Our target is the sulfurtransferase TusA: MRDFDLEIDARGLLCPLPVLRLRKRIADLAPGQVACLIADDPAAHVDVPHFCAEAGYTFEGSDDQDDGTAFFVRRG

Our starting binder is a nanobody of 116 residues: EVQLVESGGGLVQPGRSLTLSCAASGFTVSDVPMGWYRQAPGKQRELVAAIYGKGGSLADSVKGRFTISRDNAKNSIYLQMNSLRPEDTALYYCAAVLKTEGQFYWGQGTQVTVSS

The two are predicted to dock like this:
């Protein structure tokens, strides 16, 4: 289990909604802090790294879990 | 080493179909998340479809009209586009995410224009 500062639940949401929620919520973190986005839409595997590249944030990987995938994003 | 080459774009009339292809080299398509983005002039690039493992996903705006698929023997992914509309006009990009550090790659794009 990786450390994080904010958990964002986006299970049941389809693209682009998980990343839109991530964008909204991660703006509240300080630079260097980590958001954990939990999503079950397969598109998040493409869309979360894309968001990180566009925003200048760091995609720190993902962990599969029973009900989806946890995506870890460090605010730049 | 890593390359994504899109093809299949063109000018078509509304209601017609088009199949986009993305040939990958430098990695195996079955091992990584891949997808299709599109960008219309003056608009933000948007995810259209994604495929990874056993799962696939489509944007709401194309559900029921587009299908994403993978052919491992040809190391390629495809976007089947049916019932095309003028609002589907865009430059379409194939994208891949290689696992280490989430490296994001895409190709040069293939233009799809839907017009009378």
């Amino acid at each position: 289990m990786r450390d994080f500062d904010l958990e964002i639940d986006a299970r049941g949401l389809l693209c682009p909604l998980p990343v839109l929620r991530l964008r909204k919520r991660i703006a509240d973190l300080a630079p260097g802090q980590v958001a954990c986005l939990i999503a079950d839409d397969p598109a998040a595997h493409v869309d979360v790294p894309h968001f990180c590249a566009e925003a200048g944030y760091t995609f720190e990987g993902s962990d599969d879990q029973d009900d989806g995938t946890a995506f870890f994003v460090r605010r730049g | 080493e890593v390359q994504l080459v899109e093809s299949g774009g063109g000018l078509v009339q509304p209601g017609r179909s088009l199949t986009l292809s993305c040939a990958a080299s430098g990695f195996t398509v079955s091992d990584v998340p891949m997808g299709w983005y599109r960008q219309a002039p003056g608009k933000q690039r948007e995810l259209v479809a994604a495929i990874y493992g056993k799962g696939g996903s489509l944007a709401d705006s194309v559900k029921g009209r587009f299908t994403i698929s993978r052919d491992n023997a040809k190391n390629s992914i495809y976007l089947q586009m049916n019932s095309l509309r003028p609002e589907d006009t865009a430059l379409y990009y194939c994208a891949a995410v290689l696992k280490t550090e989430g490296q994001f790659y895409w190709g040069q794009g293939t233009q799809v224009t839907v017009s009378s």

The site centers on a target helix running from Pro42 to Glu54, with loop residues Cys15 and Asp41 and a strand nearby. The binder's framework meets the helix through Tyr37, Leu47 and Trp106. Its Pro33 and Tyr52 rest against target His45, its Ser57 hydrogen-bonds to target Asp41, and its Val97 and Phe104 cover target Pro49.

Every structure and binding outcome here is computed, not measured. Numbering is sequential along each chain, with no antibody scheme. We compare each mutant with the best design so far, the parent sequence, which changes only when a mutant beats it.

## Positions 57 and 58

Adding Ser57 to Thr and Leu58 to Trp, both in CDR2, should make binding weaker. Threonine keeps the hydrogen bond to target Asp41, but its packing shifts from Pro42 to Asp41. Binder position 58 makes no steady contact either way, and we cannot separate the two effects.

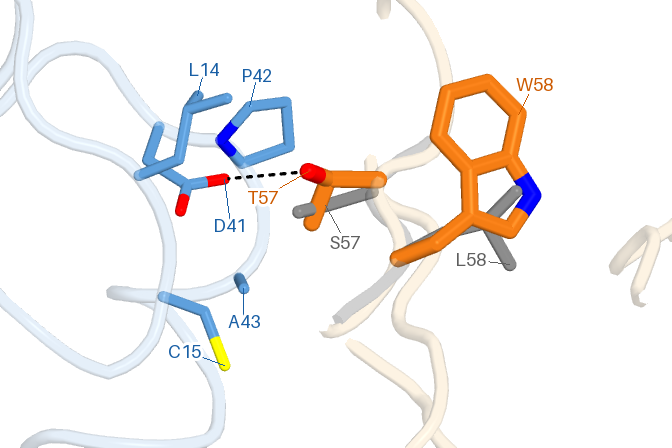
Ser57 to Thr and Leu58 to Trp near target Asp41, Pro42 and Ala43, with old side chains gray, new ones orange and target residues blue. In every panel, a dashed line is a polar contact in that particular model; only those that persist from model to model count as bonds in the text.

## Positions 55 and 102

Gly55 to Lys and Gly102 to Asn give us a likely better binder than the parent sequence. The glycines only grazed the target. Now Lys55 in CDR2 lies against target Pro42, and Asn102 in CDR3 against target Phe59. The binder's framework Arg45 also gains a hydrogen bond to target His50 and a salt bridge to Glu54, although some packing on target Val46 goes. Either substitution could be responsible, and we carry both forward.

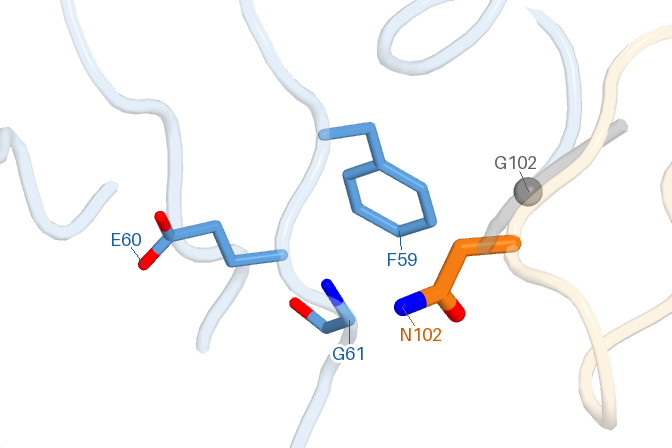
Gly102 to Asn beside target Phe59, Glu60 and Gly61.

## Positions 33 and 57

Next come Pro33 to Leu and Ser57 to Ala, and the predicted effect is strongly unfavorable. The binder can no longer be placed reliably. Leucine in CDR1 may crowd target His45, while alanine lacks the hydroxyl for bonding to target Asp41.

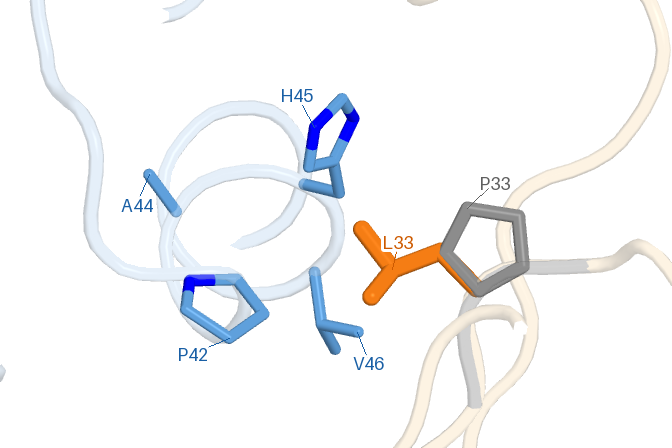
Pro33 to Leu, laid onto the parent's pose, near target His45 and Val46.

## Position 104

We modify CDR3 through Phe104 to Tyr, and predicted affinity falls. The ring still covers target Pro49 and His50 and adds a hydrogen bond to His50, but binder Arg45 loses its own bond to that histidine. The new hydroxyl may displace a better partner.

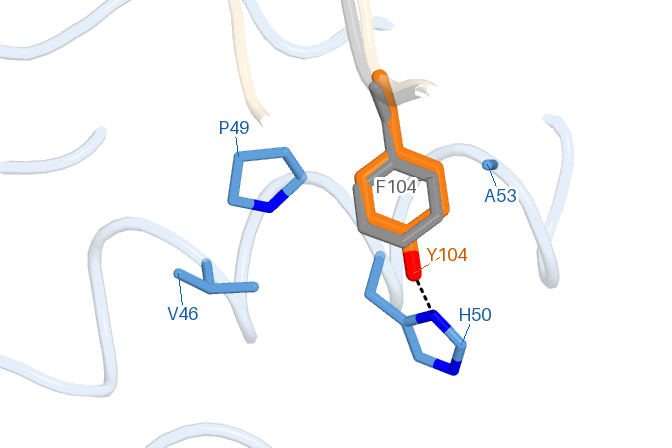
Phe104 to Tyr beside target Pro49, His50 and Ala53.

## Position 102

The computed effect of Asn102 to Met on binding is negative. Methionine extends the contact from target Phe59 to Glu60 and Gly61, so touching more is not enough. Perhaps this strand is a poor setting for a long, greasy side chain.

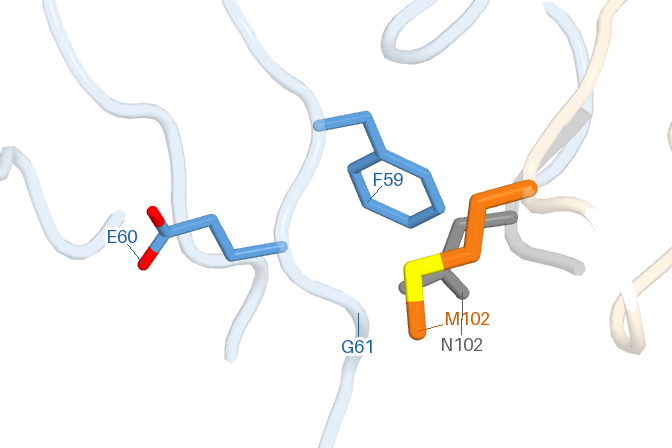
Asn102 to Met along target Phe59, Glu60 and Gly61.

## Position 102 again

The thing to know about Asn102 to Trp is that it weakens the modelled interaction. Tryptophan keeps target Phe59 and adds Gly61. As with methionine, the result suggests that a compact polar residue suits this spot better.

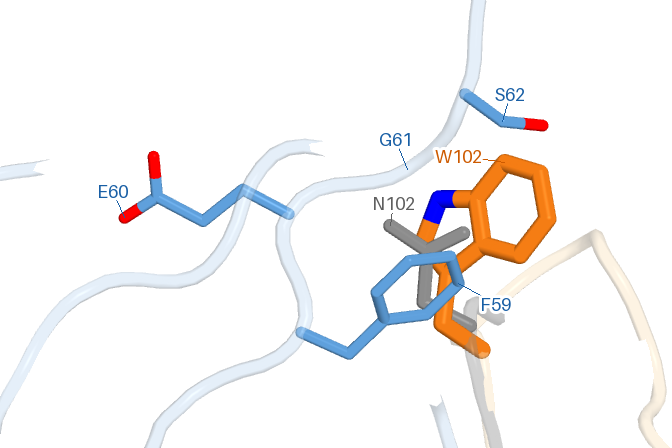
Asn102 to Trp along target Phe59 through Ser62.

## Positions 102 and 104

Introducing Asn102 to Asp and Phe104 to Pro should weaken binding. Aspartate only brushes target Phe59, possibly repelled by nearby Glu60. Proline still meets target Pro49 and His50, but binder Arg45 loses its hydrogen bond and salt bridge. Either substitution might cause that.

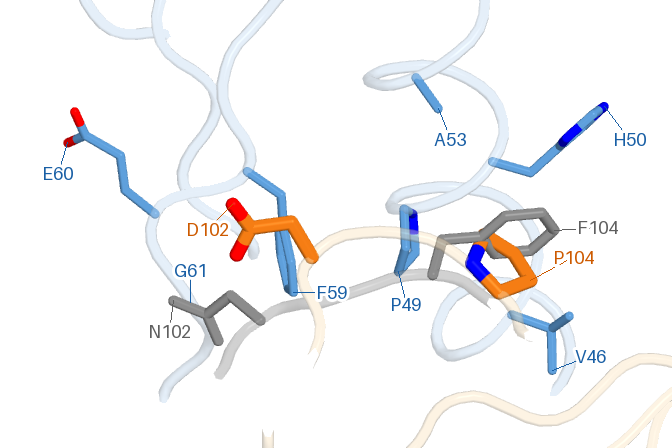
Asn102 to Asp and Phe104 to Pro near target Pro49, His50 and Phe59.

## Position 33

Pro33 to Lys likely makes a far poorer binder than the parent sequence. Proline sat against target His45, and with lysine no dependable complex emerges. A long, charged side chain probably does not fit there.

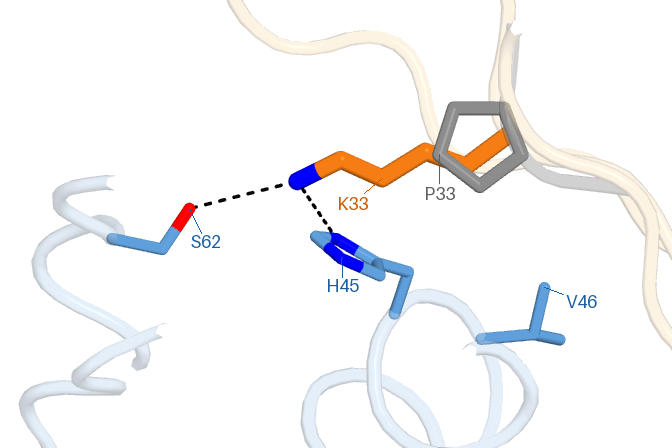
Pro33 to Lys near target His45, Val46 and Ser62.

## Positions 52 and 55

For Tyr52 to Thr with Lys55 to Trp, the predicted effect is neutral. Threonine stays on target His45 and adds a hydrogen bond to the Pro42 backbone, while tryptophan takes over lysine's packing on Pro42. Binder Ser57 loses touch with target Ala43, so gains and losses may cancel.

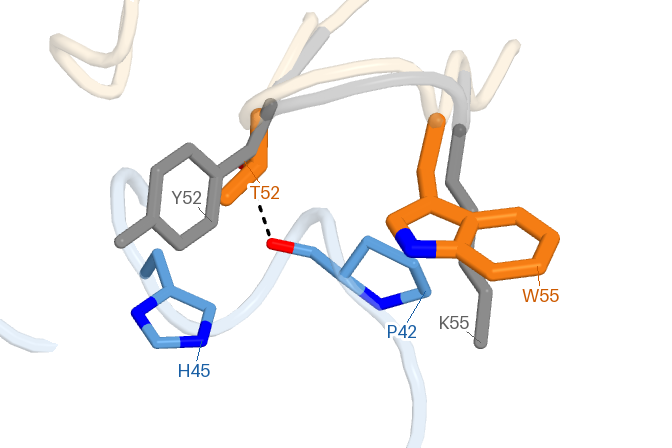
Tyr52 to Thr and Lys55 to Trp beside target Pro42 and His45.

## Positions 33 and 52

We alter the binder through Pro33 to Ala and Tyr52 to Val, and its expected affinity holds steady. Alanine preserves the contact with target His45, and valine touches both His45 and Pro42, while binder Ser57 slips off target Ala43. A small residue seems tolerable at position 33, at least in this pairing.

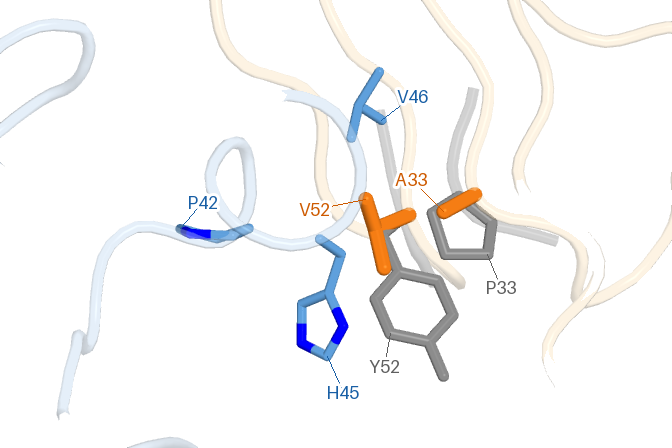
Pro33 to Ala and Tyr52 to Val near target Pro42, His45 and Val46.

## Positions 33 and 95

The effect of Pro33 to Lys with Ala95 to Pro is predicted to be strongly negative. Binder Ala95, at the base of CDR3, scarcely reached target Val46, and this mutant has no trustworthy placement. Lysine already did that alone, so we learn little about the new proline.

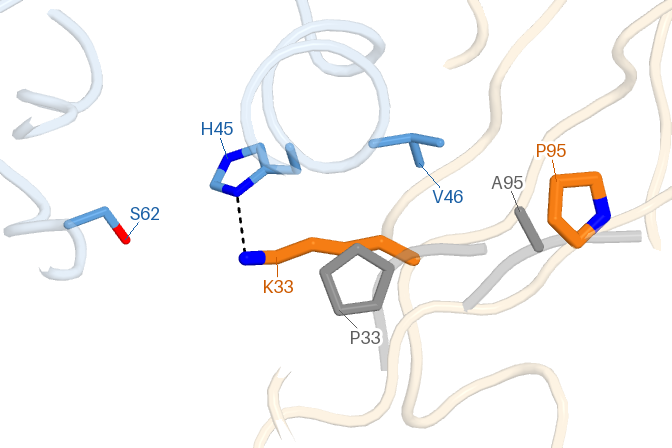
Pro33 to Lys and Ala95 to Pro near target His45 and Val46.

## Position 33 again

What matters about Pro33 to Ile is that it greatly weakens the predicted interaction. Again the binder finds no convincing position. Isoleucine is uncharged, which points to bulk beside target His45 as the likely problem.

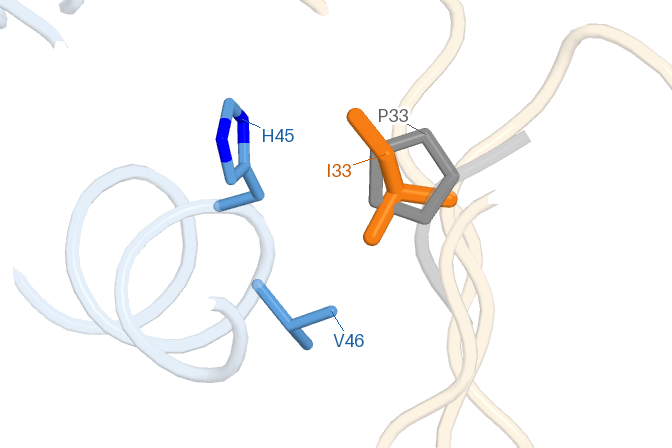
Pro33 to Ile beside target His45 and Val46.

## Positions 34 and 52

Adding Met34 to Glu and Tyr52 to Arg should leave binding about the same. Position 34 in CDR1 hardly touches target Val46 before or after. Arginine keeps the packing on target His45, hydrogen-bonds to it and forms a salt bridge with target Asp64. The contacts do not explain why this brings no gain.

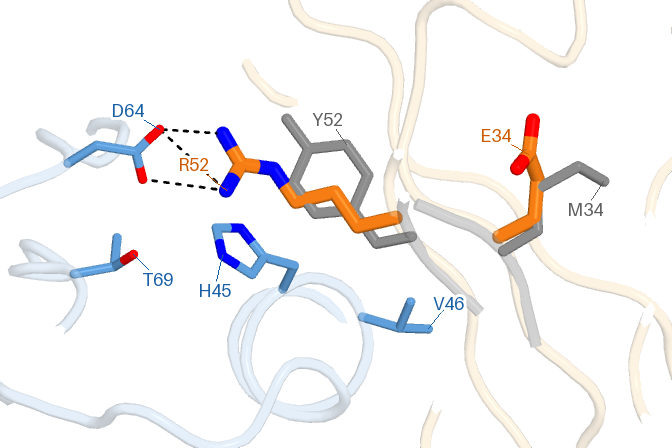
Met34 to Glu and Tyr52 to Arg near target His45, Val46 and Asp64.

## Positions 97 and 102

With Val97 to Asn and Asn102 to Tyr, we likely have a much poorer binder. Asn97 stays on target Pro49 and bonds to the His45 backbone, while Tyr102 leaves target Phe59 for Glu60 and Gly61. Burying a polar group at 97 and adding bulk at 102 could both be costly.

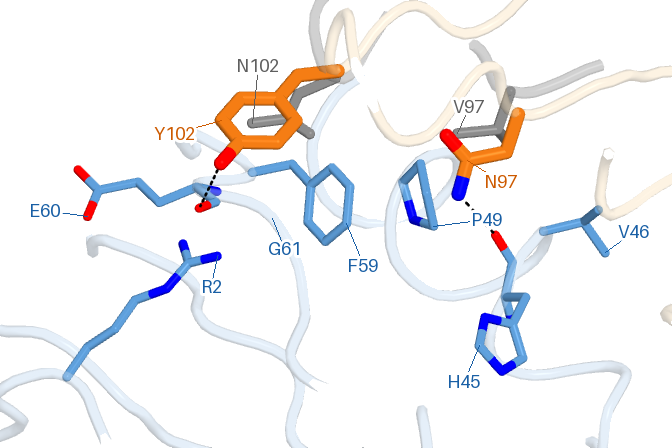
Val97 to Asn and Asn102 to Tyr near target His45, Pro49 and Phe59 through Gly61.

## Position 52

Now take Tyr52 to Val alone: the computed effect is favorable for binding. Tyrosine leaned on target His45, whereas valine meets Pro42 as well, perhaps fitting the start of the helix more snugly. We carry it forward. Since its pairing with Ala33 was neutral, proline appears preferable at binder position 33.

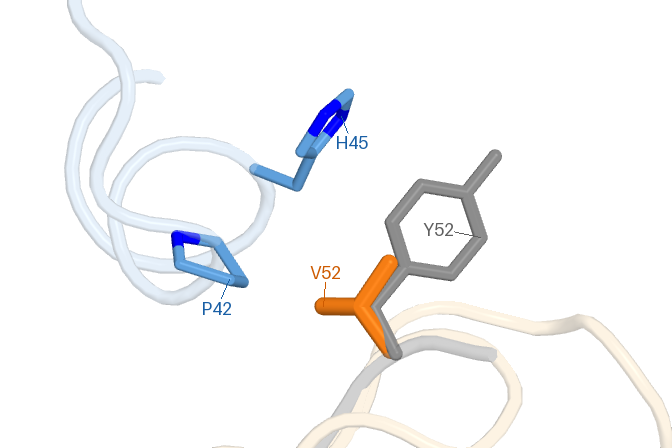
Tyr52 to Val beside target Pro42 and His45.

## Positions 56 and 101

We change the binder through Gly56 to Thr in CDR2 and Glu101 to Thr in CDR3, and its predicted affinity rises. Neither position holds a steady target contact, before or after. Elsewhere, binder Leu47 gains packing on target Ala43, and binder Trp106 loses target His50. The contacts offer no clear explanation, though loop shape or charge may matter. Both substitutions join the parent sequence.

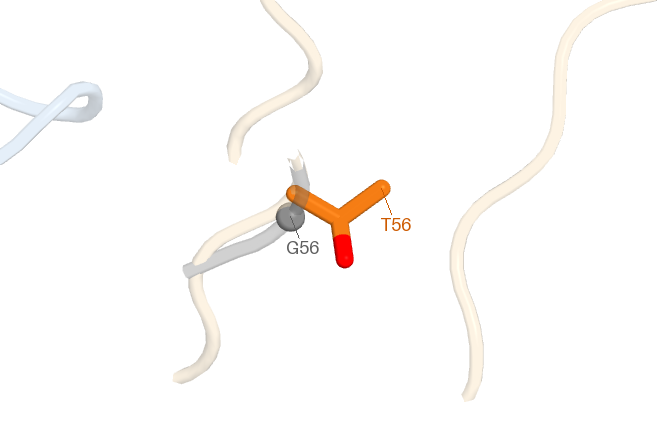
Gly56 to Thr, with no target residue close enough to draw.

## Position 35

The expected effect of Gly35 to Arg on binding is sharply negative. This CDR1 glycine lay just within reach of target Val46, and with arginine the binder has no reliable pose. There is probably no room for so large a side chain.

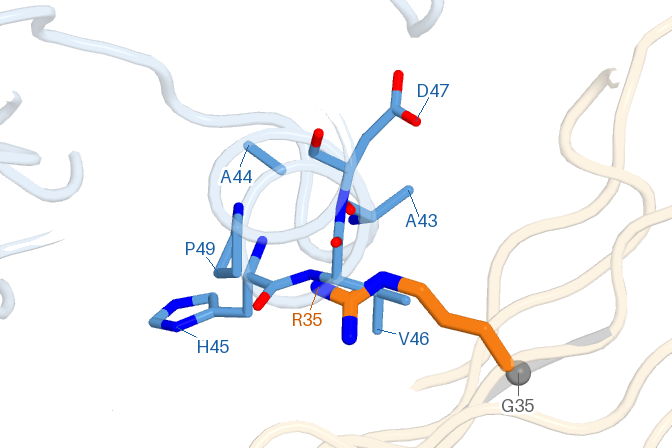
Gly35 to Arg, laid onto the parent's pose, near target His45, Val46 and Asp47.

## What TusA wants

The best design overall is: EVQLVESGGGLVQPGRSLTLSCAASGFTVSDVPMGWYRQAPGKQRELVAAIVGKKTSLADSVKGRFTISRDNAKNSIYLQMNSLRPEDTALYYCAAVLKTTNQFYWGQGTQVTVSS

It carries Tyr52 to Val, Gly55 to Lys, Gly56 to Thr, Glu101 to Thr and Gly102 to Asn. It is predicted to bind far better than the start, with a confidently modelled interface.

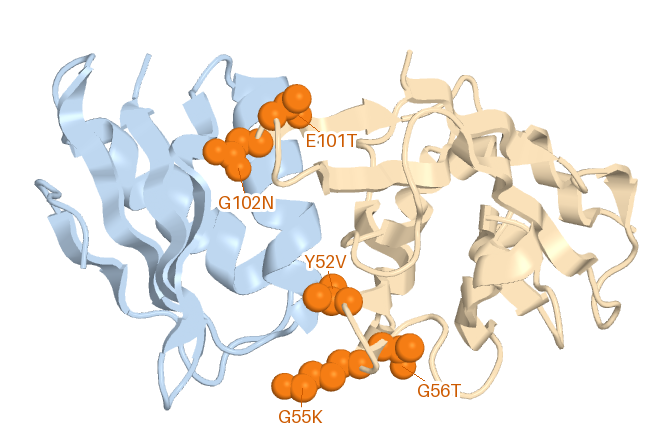
The whole final complex, with the target pale blue, the binder pale orange and side chains that differ from the start as orange spheres.

The predictions favor a binder that covers the target helix with nonpolar side chains: Leu47 and Ala50 on target Ala43, Tyr37 on target Val46 and His50, and Val97 and Phe104 on target Pro49. Polar links accompany them, from binder Ser57 to target Asp41, Tyr37 to target Asp47, and Arg45 to target His50 and Glu54.

Around target Pro42 and His45, they favor proline at binder position 33 and valine over tyrosine at 52, with Lys55 adding packing. Against target Phe59, they prefer asparagine at 102 to larger hydrophobic residues. The threonines at 56 and 101 are supported only as a pair.

They disfavor bulk at binder position 33, arginine at 35, and substitutions that cost Arg45 its bonds. On this surface, an extra contact or hydrogen bond does not by itself mean tighter predicted binding.